The starting design is an 82-residue, three-helix minibinder against a bacterial DUF4926 domain-containing protein. Nobody has measured binding here, so every structure and outcome below is a computed prediction.

Target: MKSIPLLTLVALTEDLPDHRLTRGQIGTVVEHLEREGEHALLVEFSDENGQTYAMVDIRPDQLMVLHRKTEAA

Starting binder: SEEEREKKRMARILRRLTPRNISRLERIKEEYPKDSPEYQREVEKLLKRMEEVFEAFAKYDSPEIKEIMRDAKRKVKRILNQ

Folding the sequences together gives this model.
Amino acid sequence: MKSIPLLTLVALTEDLPDHRLTRGQIGTVVEHLEREGEHALLVEFSDENGQTYAMVDIRPDQLMVLHRKTEAA
Amino acid sequence: SEEEREKKRMARILRRLTPRNISRLERIKEEYPKDSPEYQREVEKLLKRMEEVFEAFAKYDSPEIKEIMRDAKRKVKRILNQ
Repeated sequence: MKSIPLLTLVALTEDLPDHRLTRGQIGTVVEHLEREGEHALLVEFSDENGQTYAMVDIRPDQLMVLHRKTEAA
Repeated sequence: SEEEREKKRMARILRRLTPRNISRLERIKEEYPKDSPEYQREVEKLLKRMEEVFEAFAKYDSPEIKEIMRDAKRKVKRILNQ
């Protein structure tokens, strides 16, 4: 299974209430985490001013890769 | 420009990310005896992860990002030599 590349824009596909995040919020994959028997991605969420408001371990199946108009991939 | 704005955002992210990895390294030192196989395995995993992260951020060709990475590498080396 290929990992989502680092620094890829992603959106949550479900709410994460424990982290006060909601489906559709956009973040950046900043680290691949290897935990025993579990694969996770560290995702950074920034506001419109570029200020980080969350950095959360999220499973790849909880994320959707975002492609902008033409060259996002 | 959008490019310079993105570089500043990435530097901000990396500045927040690096201390997390330094703390992880310090925790590994506290948790495992230095000569243990577990210590060696955990350090190797962390360093490999950090290298992958640095390689991704280096693509932005930013002096600020390069300096952050240089400082982080220096801190890692110091911690591993203690």

Helix 1 lies across the target's strands. Its Ile13 and Leu17 cover target Val30, flanked by Arg9, which pairs with target Glu44, and by Asn21 and Arg24, which reach target Glu31. Helix 2 sets Arg49 and Val53 against that same glutamate, while Ala56, Phe57 and Tyr60 gather around target Leu7. Each mutant is built on the best design so far, called the template, and compared with it.

## Mutant 1

A note on N21H/K45N/Y60F/R78E: it improves predicted affinity for the target. His21 keeps the asparagine's hydrogen bond to target Glu31 and adds packing against it, although binder Arg24 loses its salt bridge there. Phe60 covers target Leu7 as the tyrosine did, without the polar hydroxyl. Positions 45 and 78, in helices 2 and 3, make no lasting target contact. Better packing is a plausible cause, but no edit is isolated. All four carry forward into the new template.

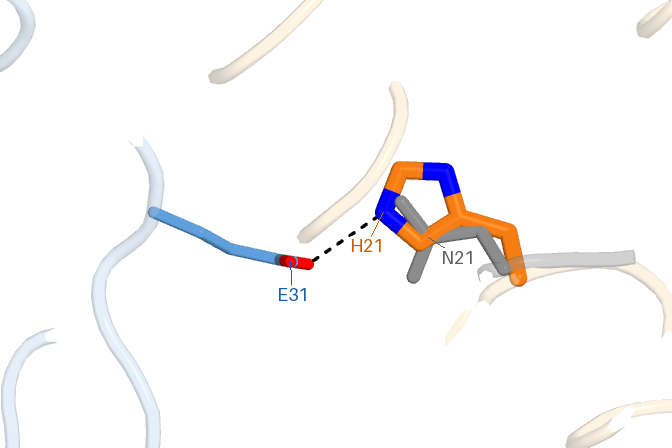
N21H beside target Glu31, with the old side chain gray, the new one orange and the target blue. Here and below, any dashes link polar atoms that lie close in one sampled model; a bond that most other predictions lack is treated as absent in the text.

## Mutant 2

As a result of R9K/I13M/L17R/E52M, much of the predicted affinity is lost. The binder can no longer be placed reliably, so only the old contacts offer clues. Leu17 rests on target Val30 in the template, and arginine would bring a charge onto that nonpolar spot. Lys9 may also struggle to bridge target Thr28 and Glu44 as arginine does.

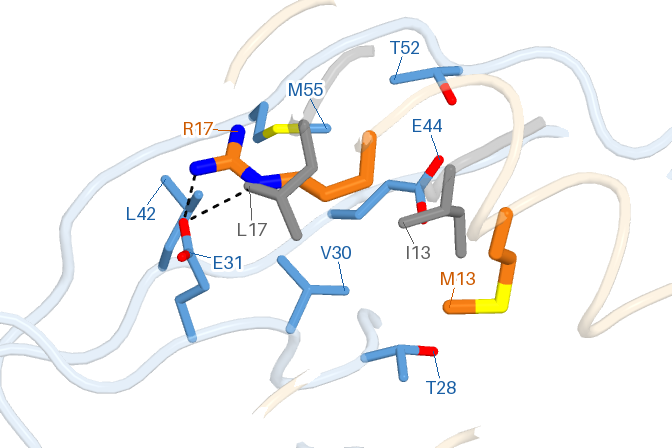
I13M and L17R near target Val30, Glu44 and Met55.

## Mutant 3

R9D/I13E/E52S/V53I is predicted to render the binder far less potent at binding than the template, with no dependable docked structure. Binder Arg9 and Ile13 both normally touch target Glu44. Making both acidic probably replaces a salt bridge with repulsion and strips hydrophobic cover from target Val30.

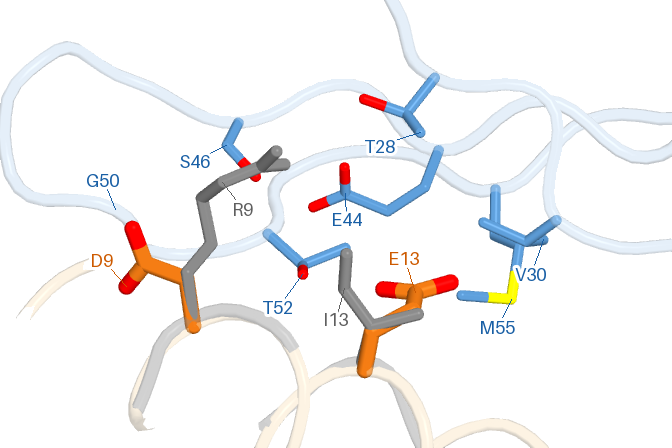
I13E and R9D laid onto the template's pose, near target Thr28, Val30 and Glu44.

## Mutant 4

Modelled engagement of the target by R9Q/R20D/R49K/F57M wanes. Gln9 and Asp20 give up the arginines' salt bridges to target Glu44 and Asp57 and only graze the surface. Lys49 still pairs with target Glu31 and adds a hydrogen bond to the His32 backbone, while binder Met57 stays on target Leu7. Binder Arg24 regains Glu31, but His21 loses its hydrogen bond there. The missing helix 1 salt bridges are a likely cost.

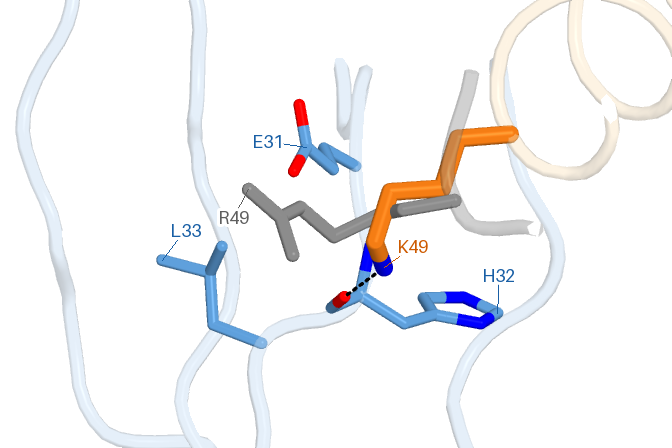
R49K beside target Glu31, His32 and Leu33.

## Mutant 5

Carrying R16H/R49N/A56L/F57V, the binder is predicted to bind far worse than the template. His16 actually gains a hydrogen bond to target Thr52, but Asn49 loses the salt bridge to target Glu31 and no longer reaches Leu33. Although Leu56 stays on target Leu6 and Leu7, the small Val57 hardly reaches Leu7, and binder Phe60 comes off it. The losses along helix 2 seem to outweigh the gain.

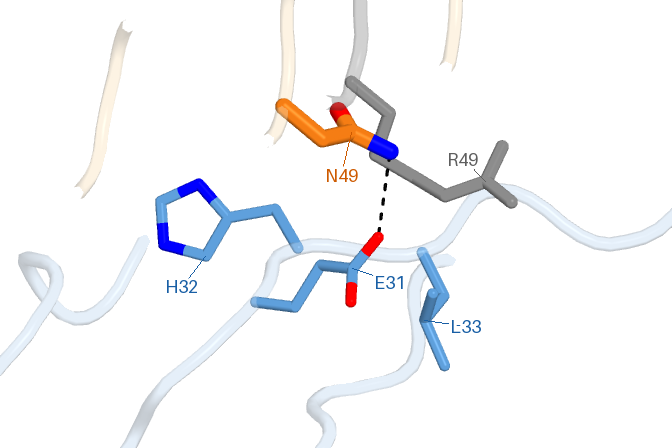
R49N beside target Glu31, His32 and Leu33.

## Mutant 6

A note on R9L/I13T/R49F/V53Y: it sharply weakens predicted affinity. No trustworthy pose emerges. Leu9 and Phe49 cannot replace the arginines' salt bridges to target Glu44 and Glu31, so both helices presumably lose an anchor. Thr13 also brings a hydroxyl to the nonpolar contact with target Val30.

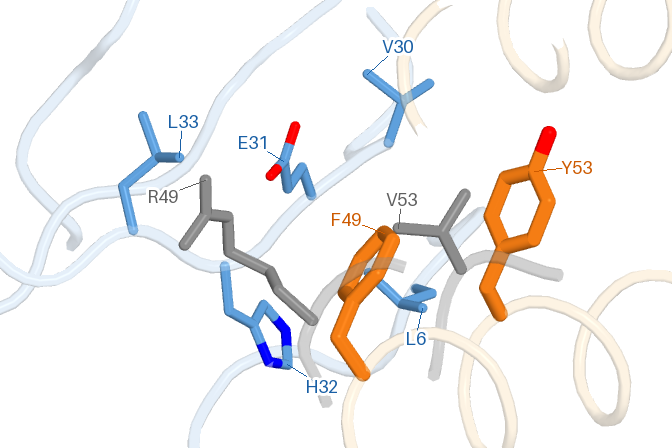
R49F and V53Y near target Glu31, His32 and Leu33.

## Mutant 7

As a result of R9Y/R16N/H21R/R49A, computed affinity falls steeply, and the binder's placement becomes uncertain. The arginines serving target Glu44 and Glu31 are both gone again. Arg21 could in principle pair with Glu31, but a charge at that position apparently cannot rescue this combination.

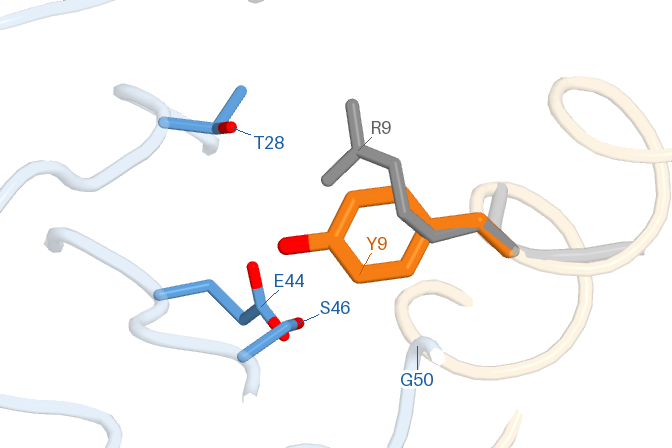
R9Y laid onto the template's pose, near target Thr28 and Glu44.

## Mutant 8

R12Y/L17S/E52K/F57D is expected to make the binder much less potent at binding, and leaves it without a credible pose. In the template, Leu17 and Phe57 cover target Val30 and Leu7. Serine and aspartate are probably poor partners for those greasy side chains. The arginine that hydrogen-bonds to the target's Gly50 backbone, Arg12, is also removed.

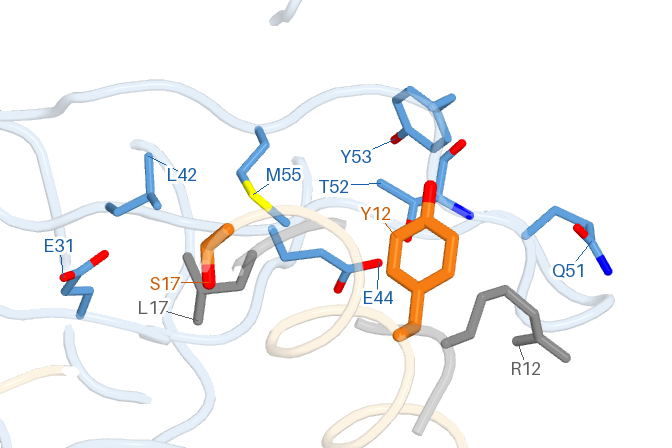
R12Y and L17S laid onto the template's pose, near target Gln51, Thr52 and Met55.

## Mutant 9

Predicted engagement by R12Y/L17N/R49Q/V53N drops heavily. The new contacts cannot be read with confidence. Asparagines replace the aliphatic residues lying on target Val30 and Glu31, and Gln49 lacks the charge to pair with Glu31. Burying amides is costly unless they find hydrogen-bond partners, which may be part of the trouble.

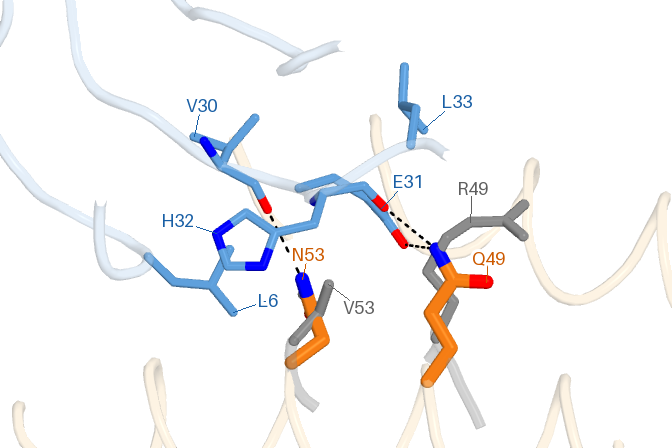
R49Q and V53N near target Val30, Glu31 and Leu33.

## Mutant 10

Carrying P19E/E42F/E52D/E78A, the binder is modelled to bind worse than the template. Binder positions 19, 42 and 78, one in each helix, have no stable target contact, and position 52 only brushes target Leu6 before and after. Binder Arg12 even gains a hydrogen bond to the target's Asn49 backbone. The contacts do not explain this decline.

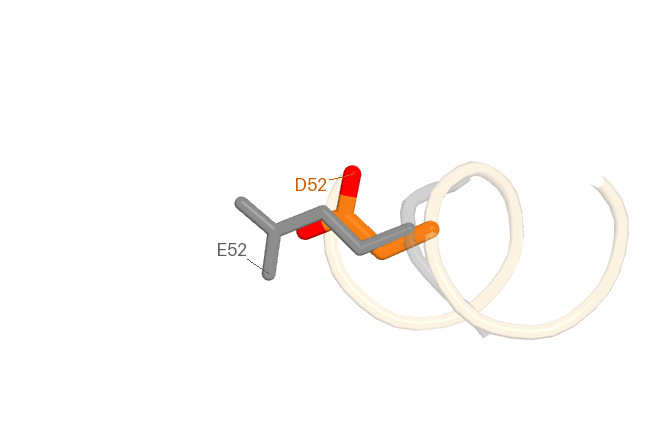
E52D, with no target residue close enough to draw.

## Mutant 11

A note on I13L/R49Q/E52Q/F60Y: it greatly weakens predicted affinity. Leu13 retains target Val30 and Glu44 and adds Thr28, Tyr60 stays on target Leu7, and Gln52 remains peripheral. Gln49 finds the target's His32 backbone but loses the Glu31 salt bridge and Leu33 packing, while binder Val53 slips off Glu31. That region is a reasonable suspect, though leucine's different branching at 13 could matter too.

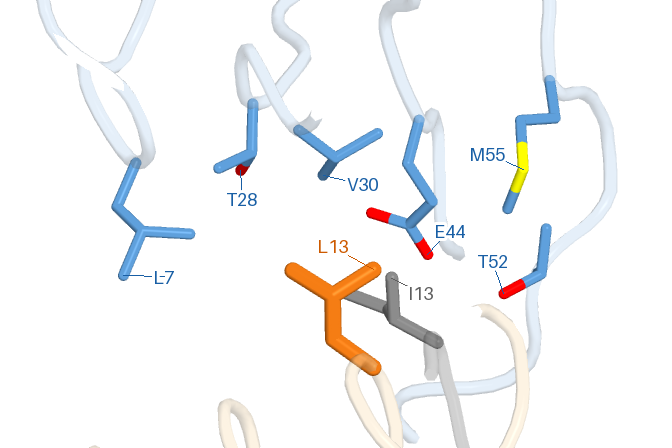
I13L near target Thr28, Val30 and Glu44.

## Mutant 12

As a result of R16S/L17N/R20L/V53K, a great deal of computed affinity is lost, along with any clear binding mode. Binder residues 16, 17 and 20 normally lie against target Thr52, Val30 and Leu42, respectively. Short polar residues at the first two likely leave that stretch poorly covered.

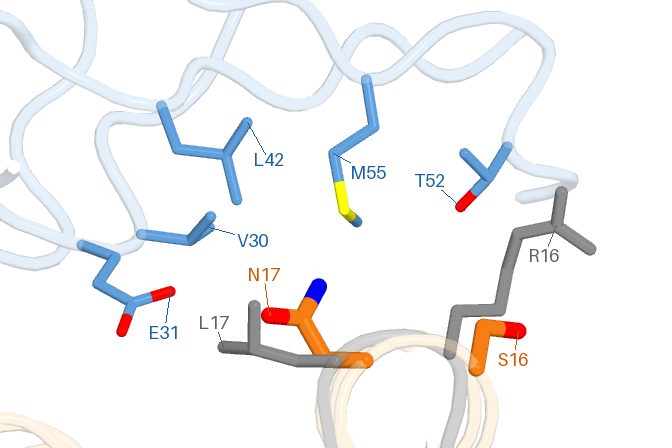
L17N and R16S laid onto the template's pose, near target Val30, Thr52 and Met55.

## Mutant 13

R12E/I13S/F57M/F60V is predicted to leave the binder far less potent at binding, with its position unresolved. Both aromatic rings on target Leu7 disappear, and Ser13 offers target Val30 little to pack against. Glu12 also cannot donate arginine's hydrogen bond to the target's Gly50 backbone. Any of these could contribute.

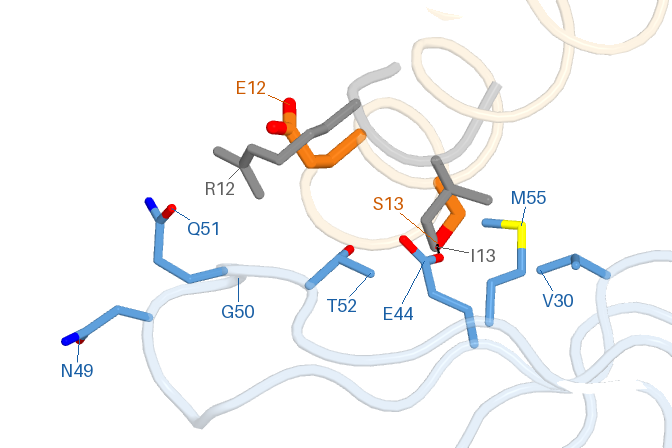
I13S and R12E near target Val30, Glu44 and Gly50.

## Mutant 14

Modelled engagement by I13R/R16S/H21R/A56W wanes severely, and no convincing complex forms. Arg13 puts a long, charged side chain where isoleucine covers target Val30. Trp56 needs far more room than the alanine tucked against target Leu6 and Leu7. Crowding on both helices is a plausible reading.

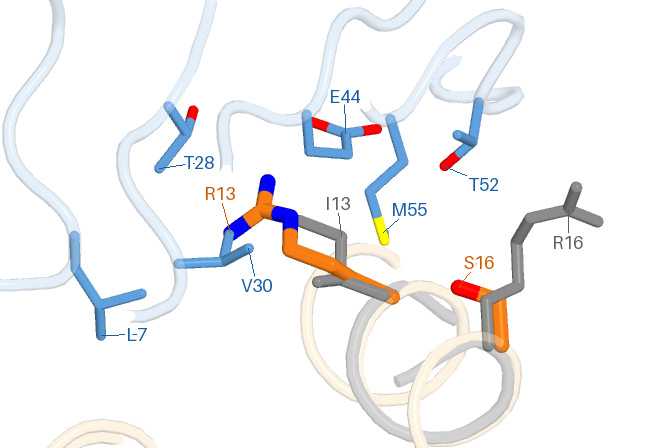
I13R and R16S laid onto the template's pose, near target Val30, Glu44 and Thr52.

## Mutant 15

Carrying R12L/I13W/E52Q/F60I, the binder is expected to bind much worse than the template. Its docking is too uncertain to interpret. Tryptophan may be too large for the spot between target Val30 and Glu44, and the Leu12 side chain cannot hydrogen-bond to target Gly50. Ile60 also takes a ring away from target Leu7.

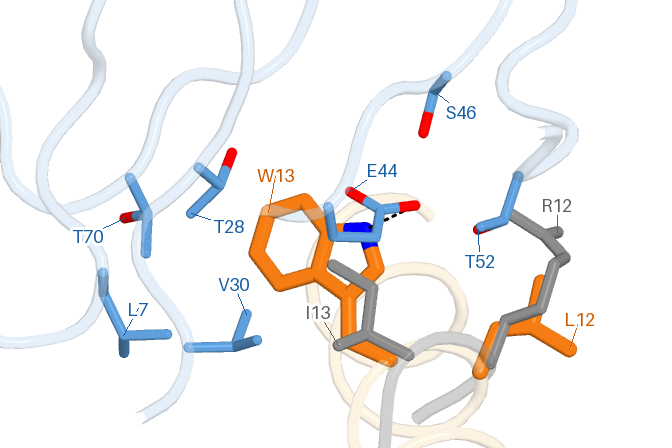
I13W and R12L near target Val30, Glu44 and Thr52.

## Mutant 16

A note on I13V/R16K/P19V/E51K: it improves predicted affinity. Val13, nonpolar and beta-branched like isoleucine, keeps target Val30 and Glu44 with less bulk. Lys16 stays on target Thr52 and adds Met55. Binder Arg49 stops packing against target Glu31 but retains the salt bridge.

Val19 and Lys51 make no persistent target contact, though removing a proline from within helix 1 may steady it. The credit cannot be divided among the edits, and all four carry forward into the new template.

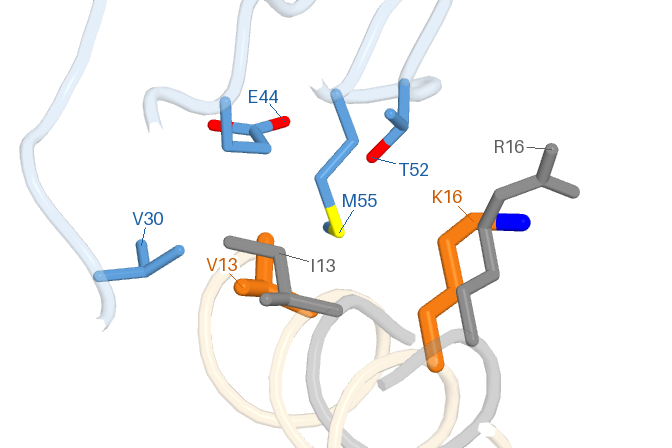
I13V and R16K with target Val30, Glu44, Thr52 and Met55.

## Mutant 17

As a result of K8A/D35G/Q40N/N81G, predicted affinity is neither appreciably gained nor lost. These positions are spread over the three helices and a loop, and none holds a target contact before or after, which fits the neutral result. The edits are not kept.

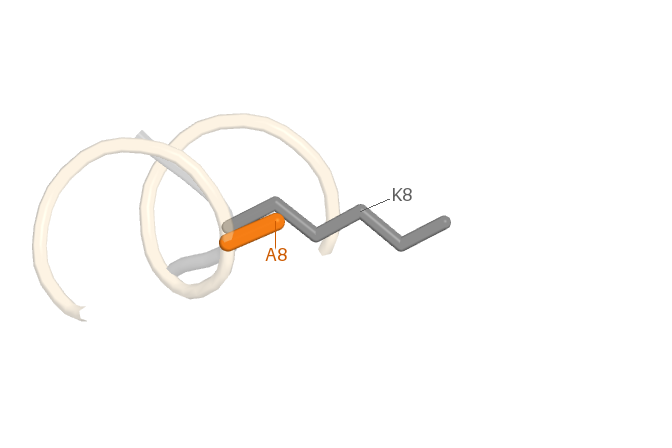
K8A, with no target residue close enough to draw.

## Mutant 18

R9T/V13L/K16N/A56I is predicted to render the binder far less potent at binding than the template, with no reliable pose. Thr9 cannot form the salt bridge to target Glu44, and Asn16 may be too short to span target Thr52 and Met55. Leu13 and Ile56 add bulk where compact residues meet target Val30 and Leu7.

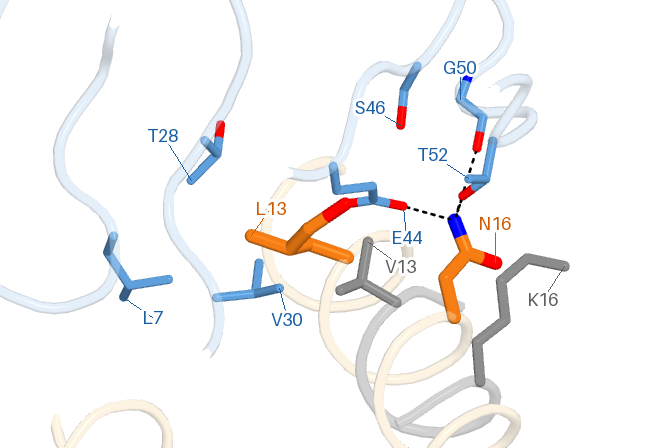
V13L and K16N near target Val30, Glu44 and Thr52.

## Mutant 19

Computed engagement by E2F/R9Y/R49Y/V53F falls sharply, and the complex is poorly defined. Binder position 2 lies outside the template's interface. The other edits remove the charges facing target Glu44 and Glu31 and put a large ring beside Glu31. As in mutant 6, bulk appears to be no substitute for those salt bridges.

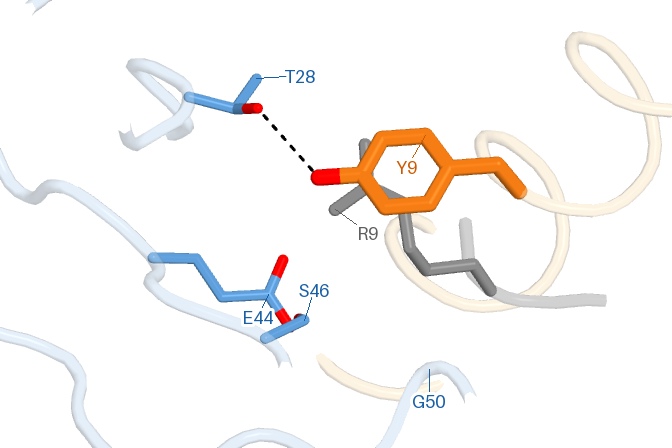
R9Y near target Thr28, Glu44, Ser46 and Gly50.

## What the predictions favor

The best design is mutant 16, which carries I13V/R16K/P19V/N21H/K45N/E51K/Y60F/R78E relative to the start. It is predicted to bind far better than the starting design, with moderate confidence in the modelled interface.

Final binder: SEEEREKKRMARVLRKLTVRHISRLERIKEEYPKDSPEYQREVENLLKRMKEVFEAFAKFDSPEIKEIMRDAKRKVKEILNQ

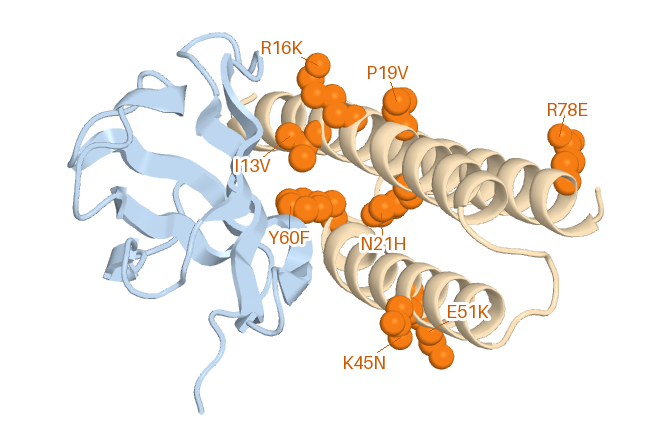
The whole final complex, with the target pale blue, the binder pale orange and side chains that differ from the start as orange spheres.

Since the edits always come in groups, the preferences at single positions are inferences. The predictions favor arginines at binder positions 9 and 49, paired with target Glu44 and Glu31, and every mutant replacing either fares worse. Binder His21 and Val53 complete the surroundings of Glu31, while Arg12 holds the target's Gly50 backbone.

Along helix 1, the favored cover for target Val30 is a nonpolar, beta-branched valine or isoleucine at 13, together with leucine at 17. The long side chains of Lys16 and Arg20 extend the contact over target Thr52, Met55 and Leu42. On helix 2, the target's Leu6 and Leu7 patch appears best served by a small Ala56, with Phe57 and Phe60 against Leu7.

The predictions argue against acidic residues facing target Glu44, polar or charged residues at binder 13 and 17, extra bulk at 13, 53 or 56, and removing the rings at 57 and 60. They favor modest changes at the interface that preserve the salt bridges from Arg9 and Arg49 and the cover on both hydrophobic patches.